Interviewer: The target is CheY, a response regulator receiver domain protein from Rhodospirillum rubrum, and the binder is a minibinder of 94 residues.

Target sequence: MTDTVNDQQSDLVLIVGENPITREVLSRWLSADGWMVIATDSGPKALTQAAERRPGVMLVDLDQPEAEGDETFARLRQIPAYAPRLLALLSHAPPARRQALRQVGVLGVFVKPIDLKSVSAFLGAPDGQESCR

Starting design, the first parent sequence: SEYLEELLQFLTPKEQKLLKRMYKEVMEDPEKRAKYNSERRKIEEEHEGEEGFTEEYIFLRALADVPGDKFFSDKKEMFQFILKVFEKKAAKNN

A model of the two together, with the target as the first chain:
């Protein structure tokens, strides 16, 4: 009966990207929607935080060298019993790139300039949000 | 105004018109200009010692918040505009 316990934090988003303004604005937007948000500018730190905090959502900016999407997403699969909702941000997403990202498990691709409402609509409301008003 | 001119170069004519209108409204009203200065100081303190939060960012953040809902229907739309400006700036500087 008690198989793998899914201890992912479904209301936690990890933002990965080197642009501090992008991290700040995304954090403010998603926090206003009720998400808990952590952010980092490093792929290696992102993998460490994914293993330790197990965010239910990862939002990765692929225009930065350290956040190379295919490698980062592939290494996420090595984390035991962890299956976050993976989203990618990038400046250019031709069909071949989109297909490659889907093959490594990316559920959503958002092309810059980012439409934040589209990100929110894709994510929906965070699980376990109970606050009134 | 140095920050205004810096940002205008990355914007479409429609976006430039919006930014110029916000600037005029805030800076030509002494009460709103005082709110801008206060908001600017809060944002500067918030990011003190942090890298990457340029004077242009602090300028736009403070400027856009002062008019309330006159130019944006809610704070989410305000942040959407801010993000678009700085994503365009980053693209031009690459």
């Amino acid at each position: 009966m008690t198989d793998t316990v899914n201890d992912q934090q479904s209301d936690l988003v990890l933002i990965v990207g080197e642009n501090p303004i992008t991290r700040e604005v995304l954090s403010r937007w998603l926090s206003a929607d009720g998400w808990m948000v952590i952010a980092t500018d490093s792929g290696p730190k992102a993998l460490t935080q994914a293993a330790e905090r197990r965010p239910g959502v990862m939002l990765v900016d692929l225009d930065q060298p350290e956040a190379e999407g295919d490698e980062t997403f592939a290494r996420l699969r090595q984390i035991p019993a962890y299956a976050p909702r993976l989203l990618a941000l990038l400046s250019h997403a031709p069909p071949a790139r989109r297909q490659a990202l889907r093959q490594v498990g990316v559920l959503g691709v958002f092309v810059k300039p980012i439409d934040l409402k589209s990100v929110s609509a894709f994510l929906g409301a965070p699980d376990g949000q109970e606050s009134c008003r | 105004s140095e920050y205004l001119e810096e940002l205008l170069q990355f914007l479409t004519p429609k976006e430039q018109k919006l930014l110029k209108r916000m600037y005029k409204e805030v800076m030509e009203d002494p009460e709103k200009r005082a709110k801008y200065n206060s908001e600017r100081r809060k944002i500067e303190e918030e990011h003190e010692g942090e890298e990457g939060f340029t004077e242009e960012y602090i300028f736009l953040r403070a400027l856009a918040d002062v008019p309330g809902d006159k130019f944006f229907s809610d704070k989410k739309e305000m942040f959407q505009f801010i993000l678009k400006v700085f994503e365009k700036k980053a693209a031009k500087n690459n």

Every structure and every outcome discussed here comes from computation, not from a laboratory measurement. The first mutant is Lys76→Ala + Phe86→Met. What do the old residues do, and what happens?

Designer: Both sit in the binder's helix 5. Lys76 packs against the target's Trp29 and forms a salt bridge with its Asp33, while Phe86 packs on the target's Ile21. Predicted affinity falls, so the parent sequence stays. Ala76 still touches Trp29 and now Lys117, but it has no charge to offer Asp33, which is a likely reason. Met86 keeps Ile21. The pair is tested together, so neither replacement can be blamed alone.

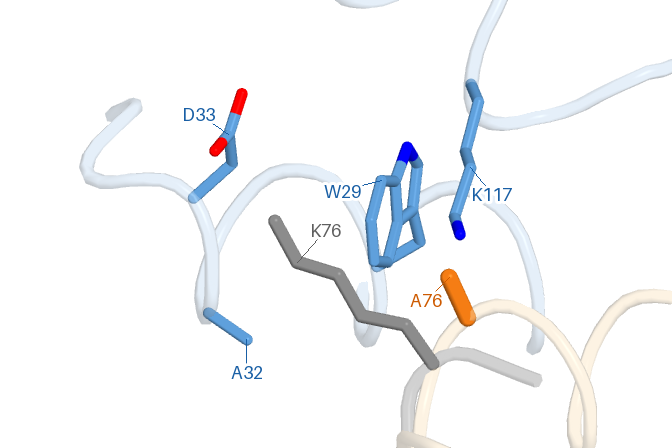
Lys76→Ala beside the target's Trp29, Ala32, Asp33 and Lys117, with the old side chain in gray, the new one in orange and the target's residues in blue. Only one of the repeated predictions is pictured each time, with dashes for its possible hydrogen bonds; the discussion ignores those that don't recur across predictions.

Interviewer: Leu83→Asn, by itself?

Designer: Leu83, also in helix 5, packs on the target's Thr22, Val25 and Leu116. The mutant is predicted to bind worse and is dropped. Asn83 keeps only the contact with Val25. Presumably a polar side chain is a poor match for a patch that is largely greasy.

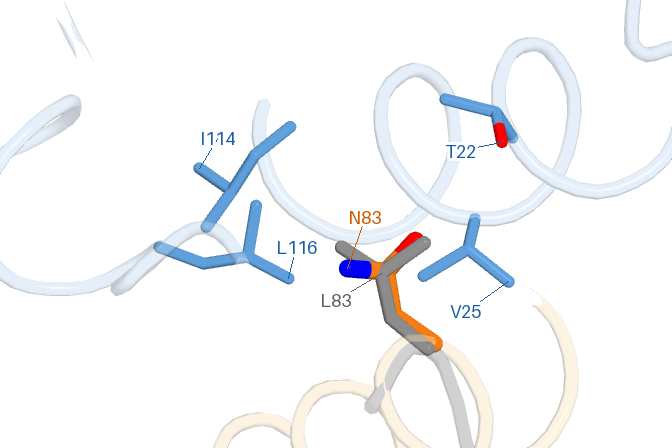
Leu83→Asn, with the target's Thr22, Val25, Ile114 and Leu116.

Interviewer: Then Phe79→Tyr + Glu87→Gln, both in helix 5.

Designer: Phe79 lies on the target's Val25, Arg28 and Trp29. Glu87 packs on Lys112, Pro113 and Ile114, and its side chain hydrogen-bonds to the backbone of Ile114. Together the replacements are computed to be favorable, and this mutant becomes the parent sequence. Tyr79 holds the same neighbors; Gln87 keeps the hydrogen bond and the packing on Lys112 and Pro113. With so little change in the contacts, they don't explain the gain, nor do they show which replacement brings it.

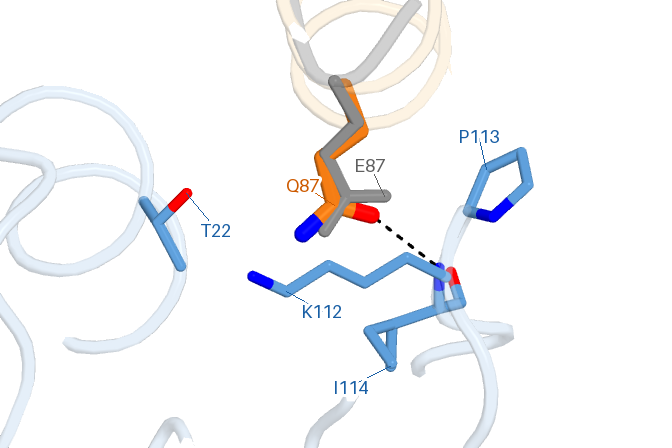
Glu87→Gln, with the target's Thr22, Lys112, Pro113 and Ile114.

Interviewer: On that new parent sequence, what about Glu51→Gly + Lys84→Met?

Designer: Glu51 is in a loop and only grazes the target's Pro20. Lys84, in helix 5, packs on the target's Pro113. The pair is predicted to be neutral, and it isn't carried forward. Gly51 grazes Pro20 as before, and Met84 still covers Pro113. Perhaps that proline mostly needs a side chain long enough to lie against it, charged or not.

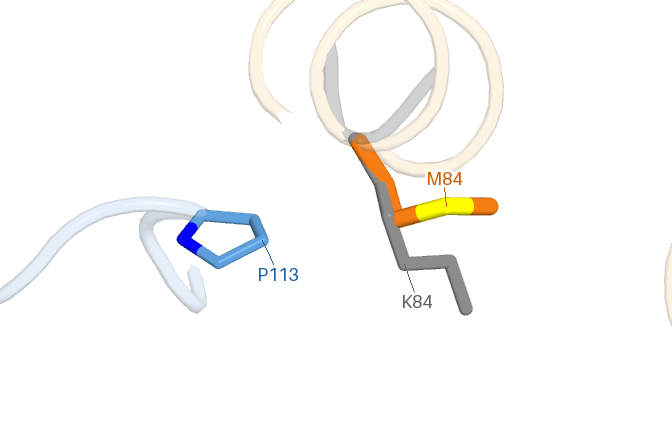
Lys84→Met, with the target's Pro113.

Interviewer: Lys76→Met + Phe86→Lys?

Designer: In this parent sequence, Lys76 packs on the target's Trp29 and Ala32 and pairs with Asp33; Phe86 packs on Ile21. Predicted affinity drops sharply, and the mutant is set aside. Met76 touches Trp29 and Asp33 without a salt bridge, and Lys86 still reaches Ile21. The likely cost is a charge lost opposite Asp33, a charge placed against greasy Ile21, or both.

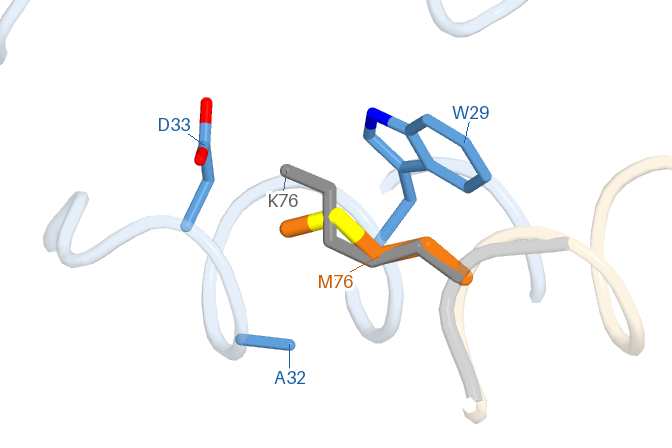
Lys76→Met, with the target's Trp29, Ala32 and Asp33.

Interviewer: Gln80→Arg is a single replacement. What does Gln80 do?

Designer: From helix 5, its side chain hydrogen-bonds to the backbone of the target's Ile114 and Leu116, and it packs on Asp115 and Leu116. The replacement is predicted to be deleterious, so the parent sequence is unchanged. Arg80 gains a salt bridge with Asp115 and packs on Trp29, Leu116 and Lys117, but the backbone hydrogen bonds are gone. It also sits near Lys117, a like charge, which may add to the loss.

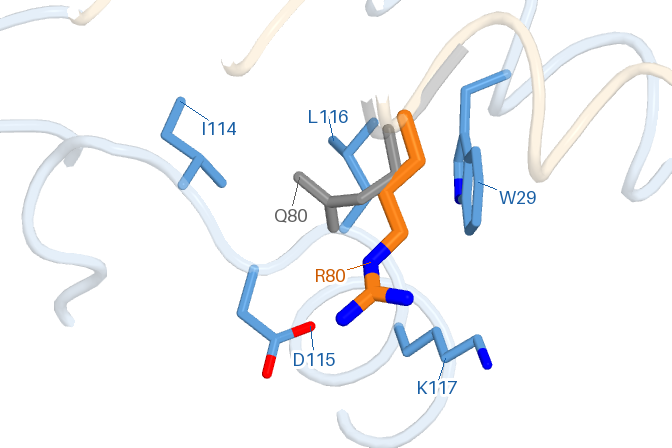
Gln80→Arg, with the target's Trp29, Ile114, Asp115, Leu116 and Lys117.

Interviewer: Phe53→Met + Lys76→Leu?

Designer: Phe53 is a loop residue packed on the target's Pro20, Ile21 and Glu24. Lys76 has its packing on Trp29 and Ala32 and its salt bridge with Asp33. This mutant is predicted to bind worse, and it goes no further. Met53 loses Ile21, while Leu76 keeps Trp29 but neither Ala32 nor the salt bridge. An uncharged side chain facing Asp33 is a plausible cause, though the smaller Met53 may share in it.

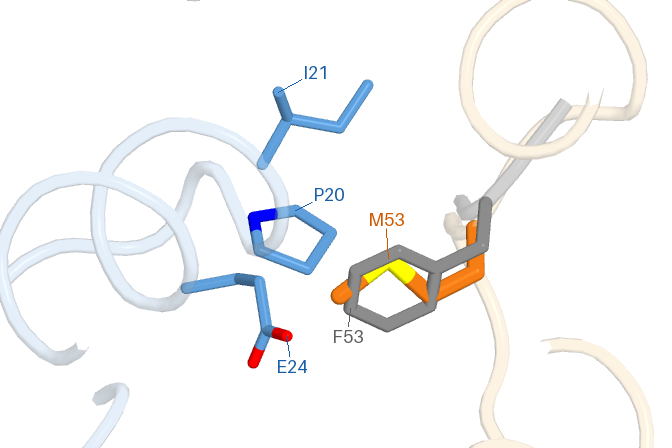
Phe53→Met, with the target's Pro20, Ile21 and Glu24.

Interviewer: Now two large aromatics side by side, Lys76→Phe + Glu77→Trp.

Designer: The old neighbors in helix 5 both carry salt bridges, Lys76 with the target's Asp33 and Glu77 with its Lys117. Predicted affinity decreases, and the parent sequence holds. Phe76 packs on Trp29 and Trp77 on Lys117, and the binder's Gln87 gains a hydrogen bond to the target's Thr22. Aromatic surface probably doesn't make up for losing both charge pairs.

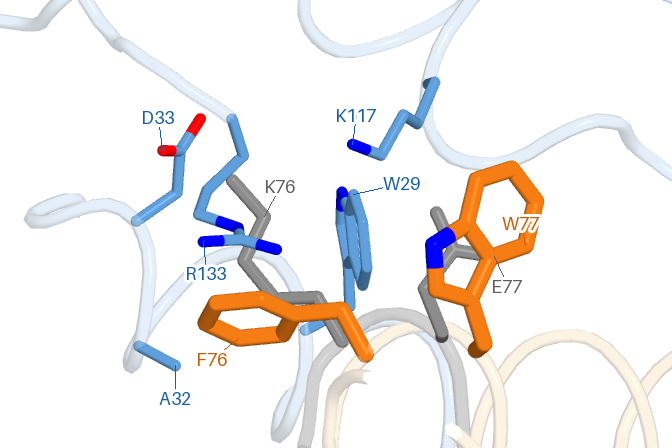
Lys76→Phe and Glu77→Trp, with the target's Trp29, Ala32, Asp33, Lys117 and Arg133.

Interviewer: Ala90→Glu, further along helix 5?

Designer: Ala90 has no lasting contact with the target. Even so, the replacement is computed to be favorable, and it joins the parent sequence. Glu90 merely brushes the target's Asn19. Elsewhere, the binder's His47 and Tyr57 gain hydrogen bonds to the target's Glu24, and Tyr57 packs on it too. How a change at position 90 would lead to that isn't clear from the contacts.

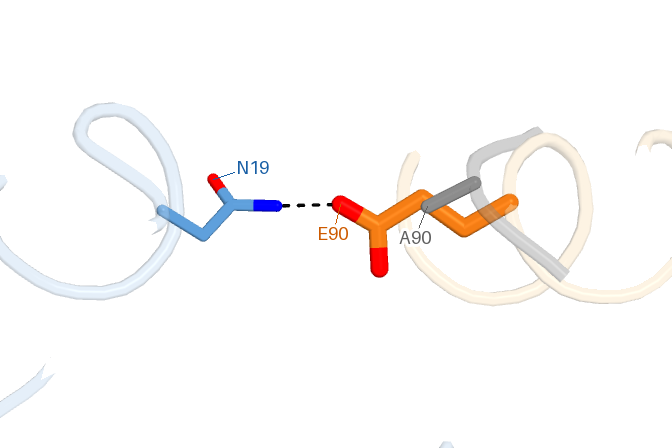
Ala90→Glu, with the target's Asn19.

Interviewer: Thr54→Val + Gln80→Trp?

Designer: Thr54, in a loop, lightly touches the target's Ile21. Gln80 packs on Leu116 and holds the backbone of Ile114 and Leu116 through hydrogen bonds. Predicted affinity falls steeply, and the mutant is discarded. Trp80 spreads over Trp29, Asp115, Leu116 and Lys117 but makes none of those hydrogen bonds, and Val54 loses its light touch. The binder's Glu46 also loses its salt bridge with the target's Arg28. A bulky side chain at position 80 may disturb the fit, though the two replacements can't be separated.

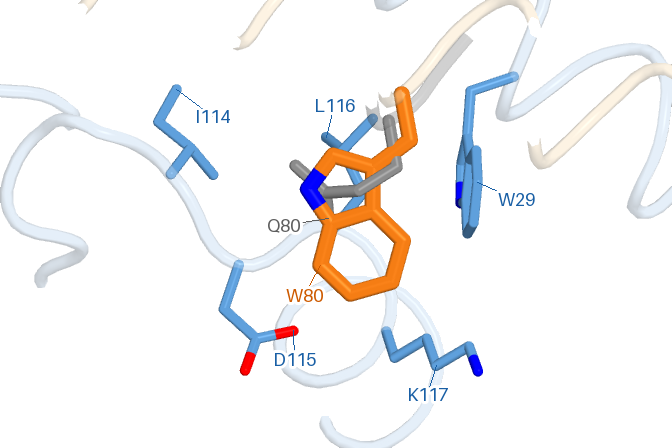
Gln80→Trp, with the target's Trp29, Ile114, Asp115, Leu116 and Lys117.

Interviewer: Thr54→Ser + Phe86→Met?

Designer: Both old residues meet the target's Ile21, Thr54 lightly and Phe86 by packing. The mutant is predicted to bind better and becomes the new parent sequence. Ser54 and Met86 keep those contacts, and the binder's Tyr57 now packs on the target's Val25 as well. Met is slimmer than Phe and still greasy, which may suit Ile21, but the credit belongs to the pair.

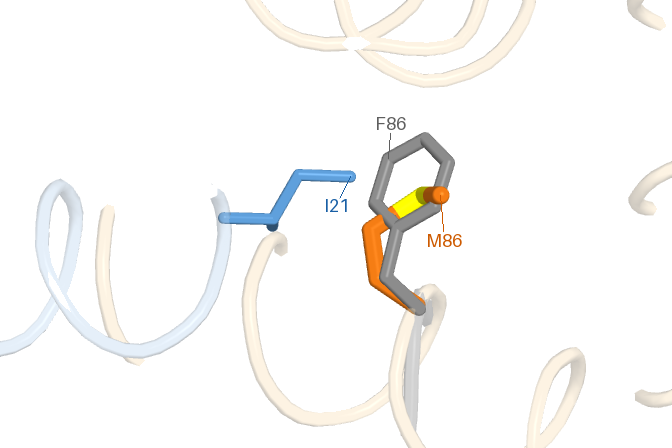
Phe86→Met, with the target's Ile21.

Interviewer: Gln87→Glu puts the starting residue back. What does Gln87 touch?

Designer: It packs on the target's Lys112 and Pro113, and its side chain hydrogen-bonds to the backbone of Ile114. The replacement is predicted to be deleterious, so Gln stays. Glu87 keeps all of that and adds packing on Ile114, while the binder's Lys84 loses its contact with Pro113. A negative charge near Lys112 might be expected to help, so the contacts don't account for this result.

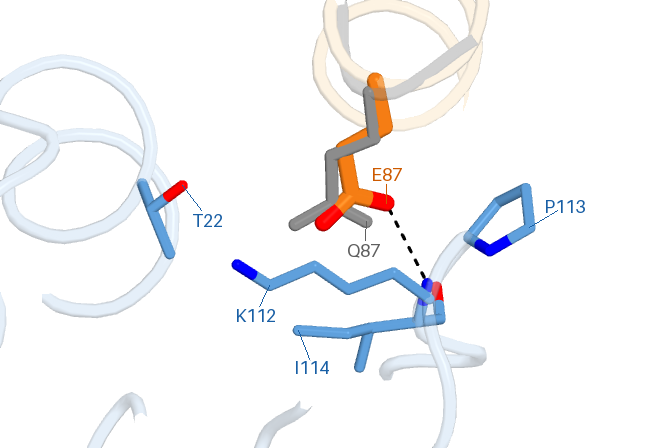
Gln87→Glu, with the target's Thr22, Lys112, Pro113 and Ile114.

Interviewer: Tyr57→Phe + Gln80→Glu?

Designer: Tyr57, in helix 4, packs on the target's Ile21, Glu24 and Val25 and hydrogen-bonds to Glu24. Gln80 has its backbone hydrogen bonds and its packing on Leu116. The pair is computed to be strongly unfavorable, and the parent sequence remains. Phe57 keeps the packing but not the hydrogen bond. Glu80 forms a salt bridge with Lys117, yet the binder's Glu77 loses its own with that same lysine. Probably little charge pairing is gained, while polar contacts are lost at both positions.

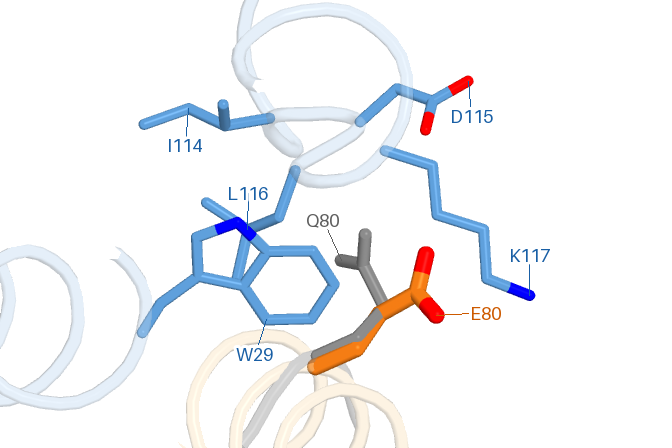
Gln80→Glu, with the target's Trp29, Ile114, Asp115, Leu116 and Lys117.

Interviewer: Lys42→Arg + Leu83→Asn?

Designer: Lys42, in helix 3, has no lasting contact with the target; Leu83 packs on Val25 and Leu116. Predicted affinity decreases by a wide margin, and the mutant is rejected. Arg42 touches nothing either. Asn83 keeps its packing and hydrogen-bonds to the backbone of Ile114, but the binder's Gln80 loses its hydrogen bond there and Lys84 leaves Pro113. Polarity at position 83 is the likelier problem, given that Arg42 stays clear of the target.

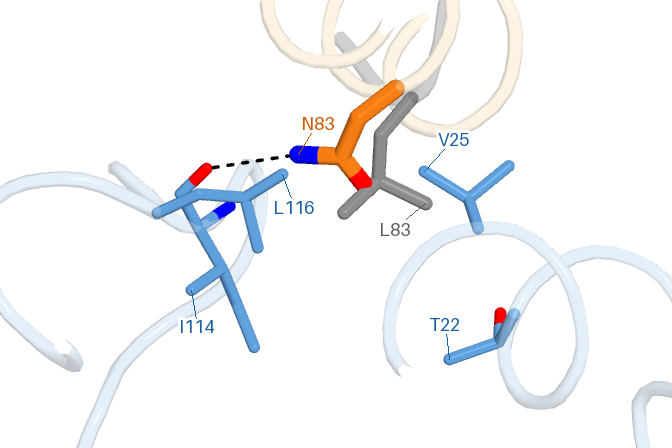
Leu83→Asn, made together with Lys42→Arg, with the target's Thr22, Val25, Ile114 and Leu116.

Interviewer: Phe53→Met + Gln80→Glu?

Designer: Phe53 packs on the target's Pro20, Ile21 and Glu24, and Gln80 hydrogen-bonds to the backbone of Ile114 and Leu116. This mutant is predicted to bind worse and isn't kept. Met53 holds all its neighbors. Glu80 bonds to Trp29 and forms a salt bridge with Lys117, again as Glu77 loses its own. The missing backbone hydrogen bonds are a reasonable suspect, though Met53 isn't cleared.

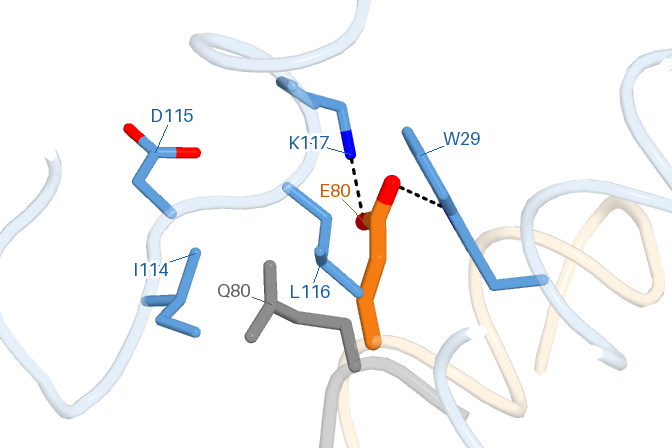
Gln80→Glu, made together with Phe53→Met, with the target's Trp29, Ile114, Asp115, Leu116 and Lys117.

Interviewer: And Leu83→Asn alone, on this parent sequence?

Designer: Leu83 still packs on the target's Val25 and Leu116. The replacement is predicted to be highly deleterious, and Leu stays. The contacts shift just as they do alongside Lys42→Arg: Asn83 gains the backbone of Ile114, Gln80 gives it up, and Lys84 loses Pro113. One hydrogen bond seems to displace another, leaving a polar group on a greasy patch.

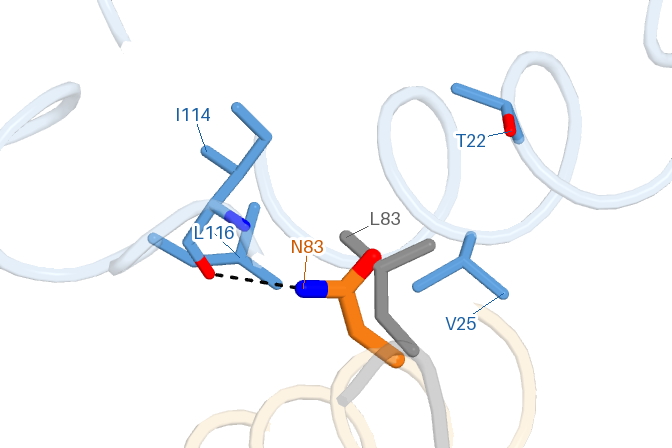
Leu83→Asn as a single replacement, with the target's Thr22, Val25, Ile114 and Leu116.

Interviewer: Tyr57→Phe + Lys76→Leu?

Designer: Tyr57 packs on the target's Ile21, Glu24 and Val25 and hydrogen-bonds to Glu24; Lys76 packs on Trp29 and Ala32 and pairs with Asp33. Predicted affinity falls, and the parent sequence is retained. Phe57 and Leu76 keep all the packing but lose the hydrogen bond and the salt bridge. Those lost polar links to acidic residues are the likely cause, in shares that can't be told apart.

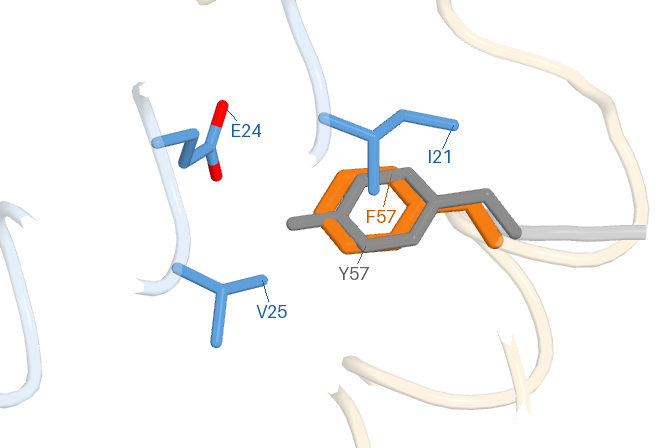
Tyr57→Phe, with the target's Ile21, Glu24 and Val25.

Interviewer: So which design stands as the best overall?

Designer: The parent sequence that carries Thr54→Ser, Phe79→Tyr, Phe86→Met, Glu87→Gln and Ala90→Glu. It is predicted to bind far better than the starting design.

Final design: SEYLEELLQFLTPKEQKLLKRMYKEVMEDPEKRAKYNSERRKIEEEHEGEEGFSEEYIFLRALADVPGDKFFSDKKEMYQFILKVMQKKEAKNN

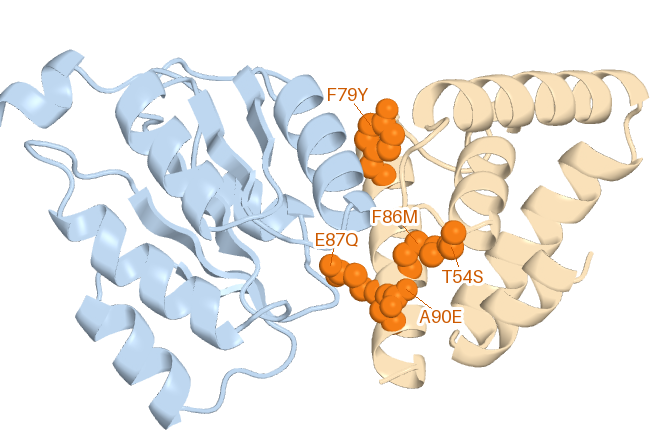
The whole final complex, with the target in pale blue, the binder in pale orange and the side chains that differ from the start as orange spheres.

Interviewer: What does this target want from a binder?

Designer: The predictions favor a helix 5 that mixes greasy and polar side chains, each in its place. Position 83 wants a greasy residue such as Leu against the target's Val25 and Leu116; Asn is unfavorable there each time, including alone. Position 80 wants Gln, whose side chain reaches the backbone of Ile114 and Leu116. Arg alone is worse, and Trp and Glu do badly in pairs, even where they gain other contacts.

Position 76 appears to want a positive charge for Asp33, with a chain that also lies on Trp29. Ala, Met, Leu and Phe all come out worse, though always with a partner replacement. Glu77 seems worth keeping opposite Lys117, on thinner evidence.

At position 87, Gln is favored over Glu: the reversal shows it alone, although the contacts don't say why. Position 86 seems to suit a slim greasy side chain such as Met on Ile21, and a charge there looks risky. Position 84 appears tolerant, since Met in place of Lys is part of a neutral pair.

Around the target's Glu24, Tyr57 offers both packing and a hydrogen bond, and Phe53 adds greasy cover over Pro20 and Ile21. Replacing either goes with a loss, but never in isolation. The thing to avoid, on these predictions, is trading a well-placed polar or charged contact for sheer bulk, or putting a polar group where the target is greasy.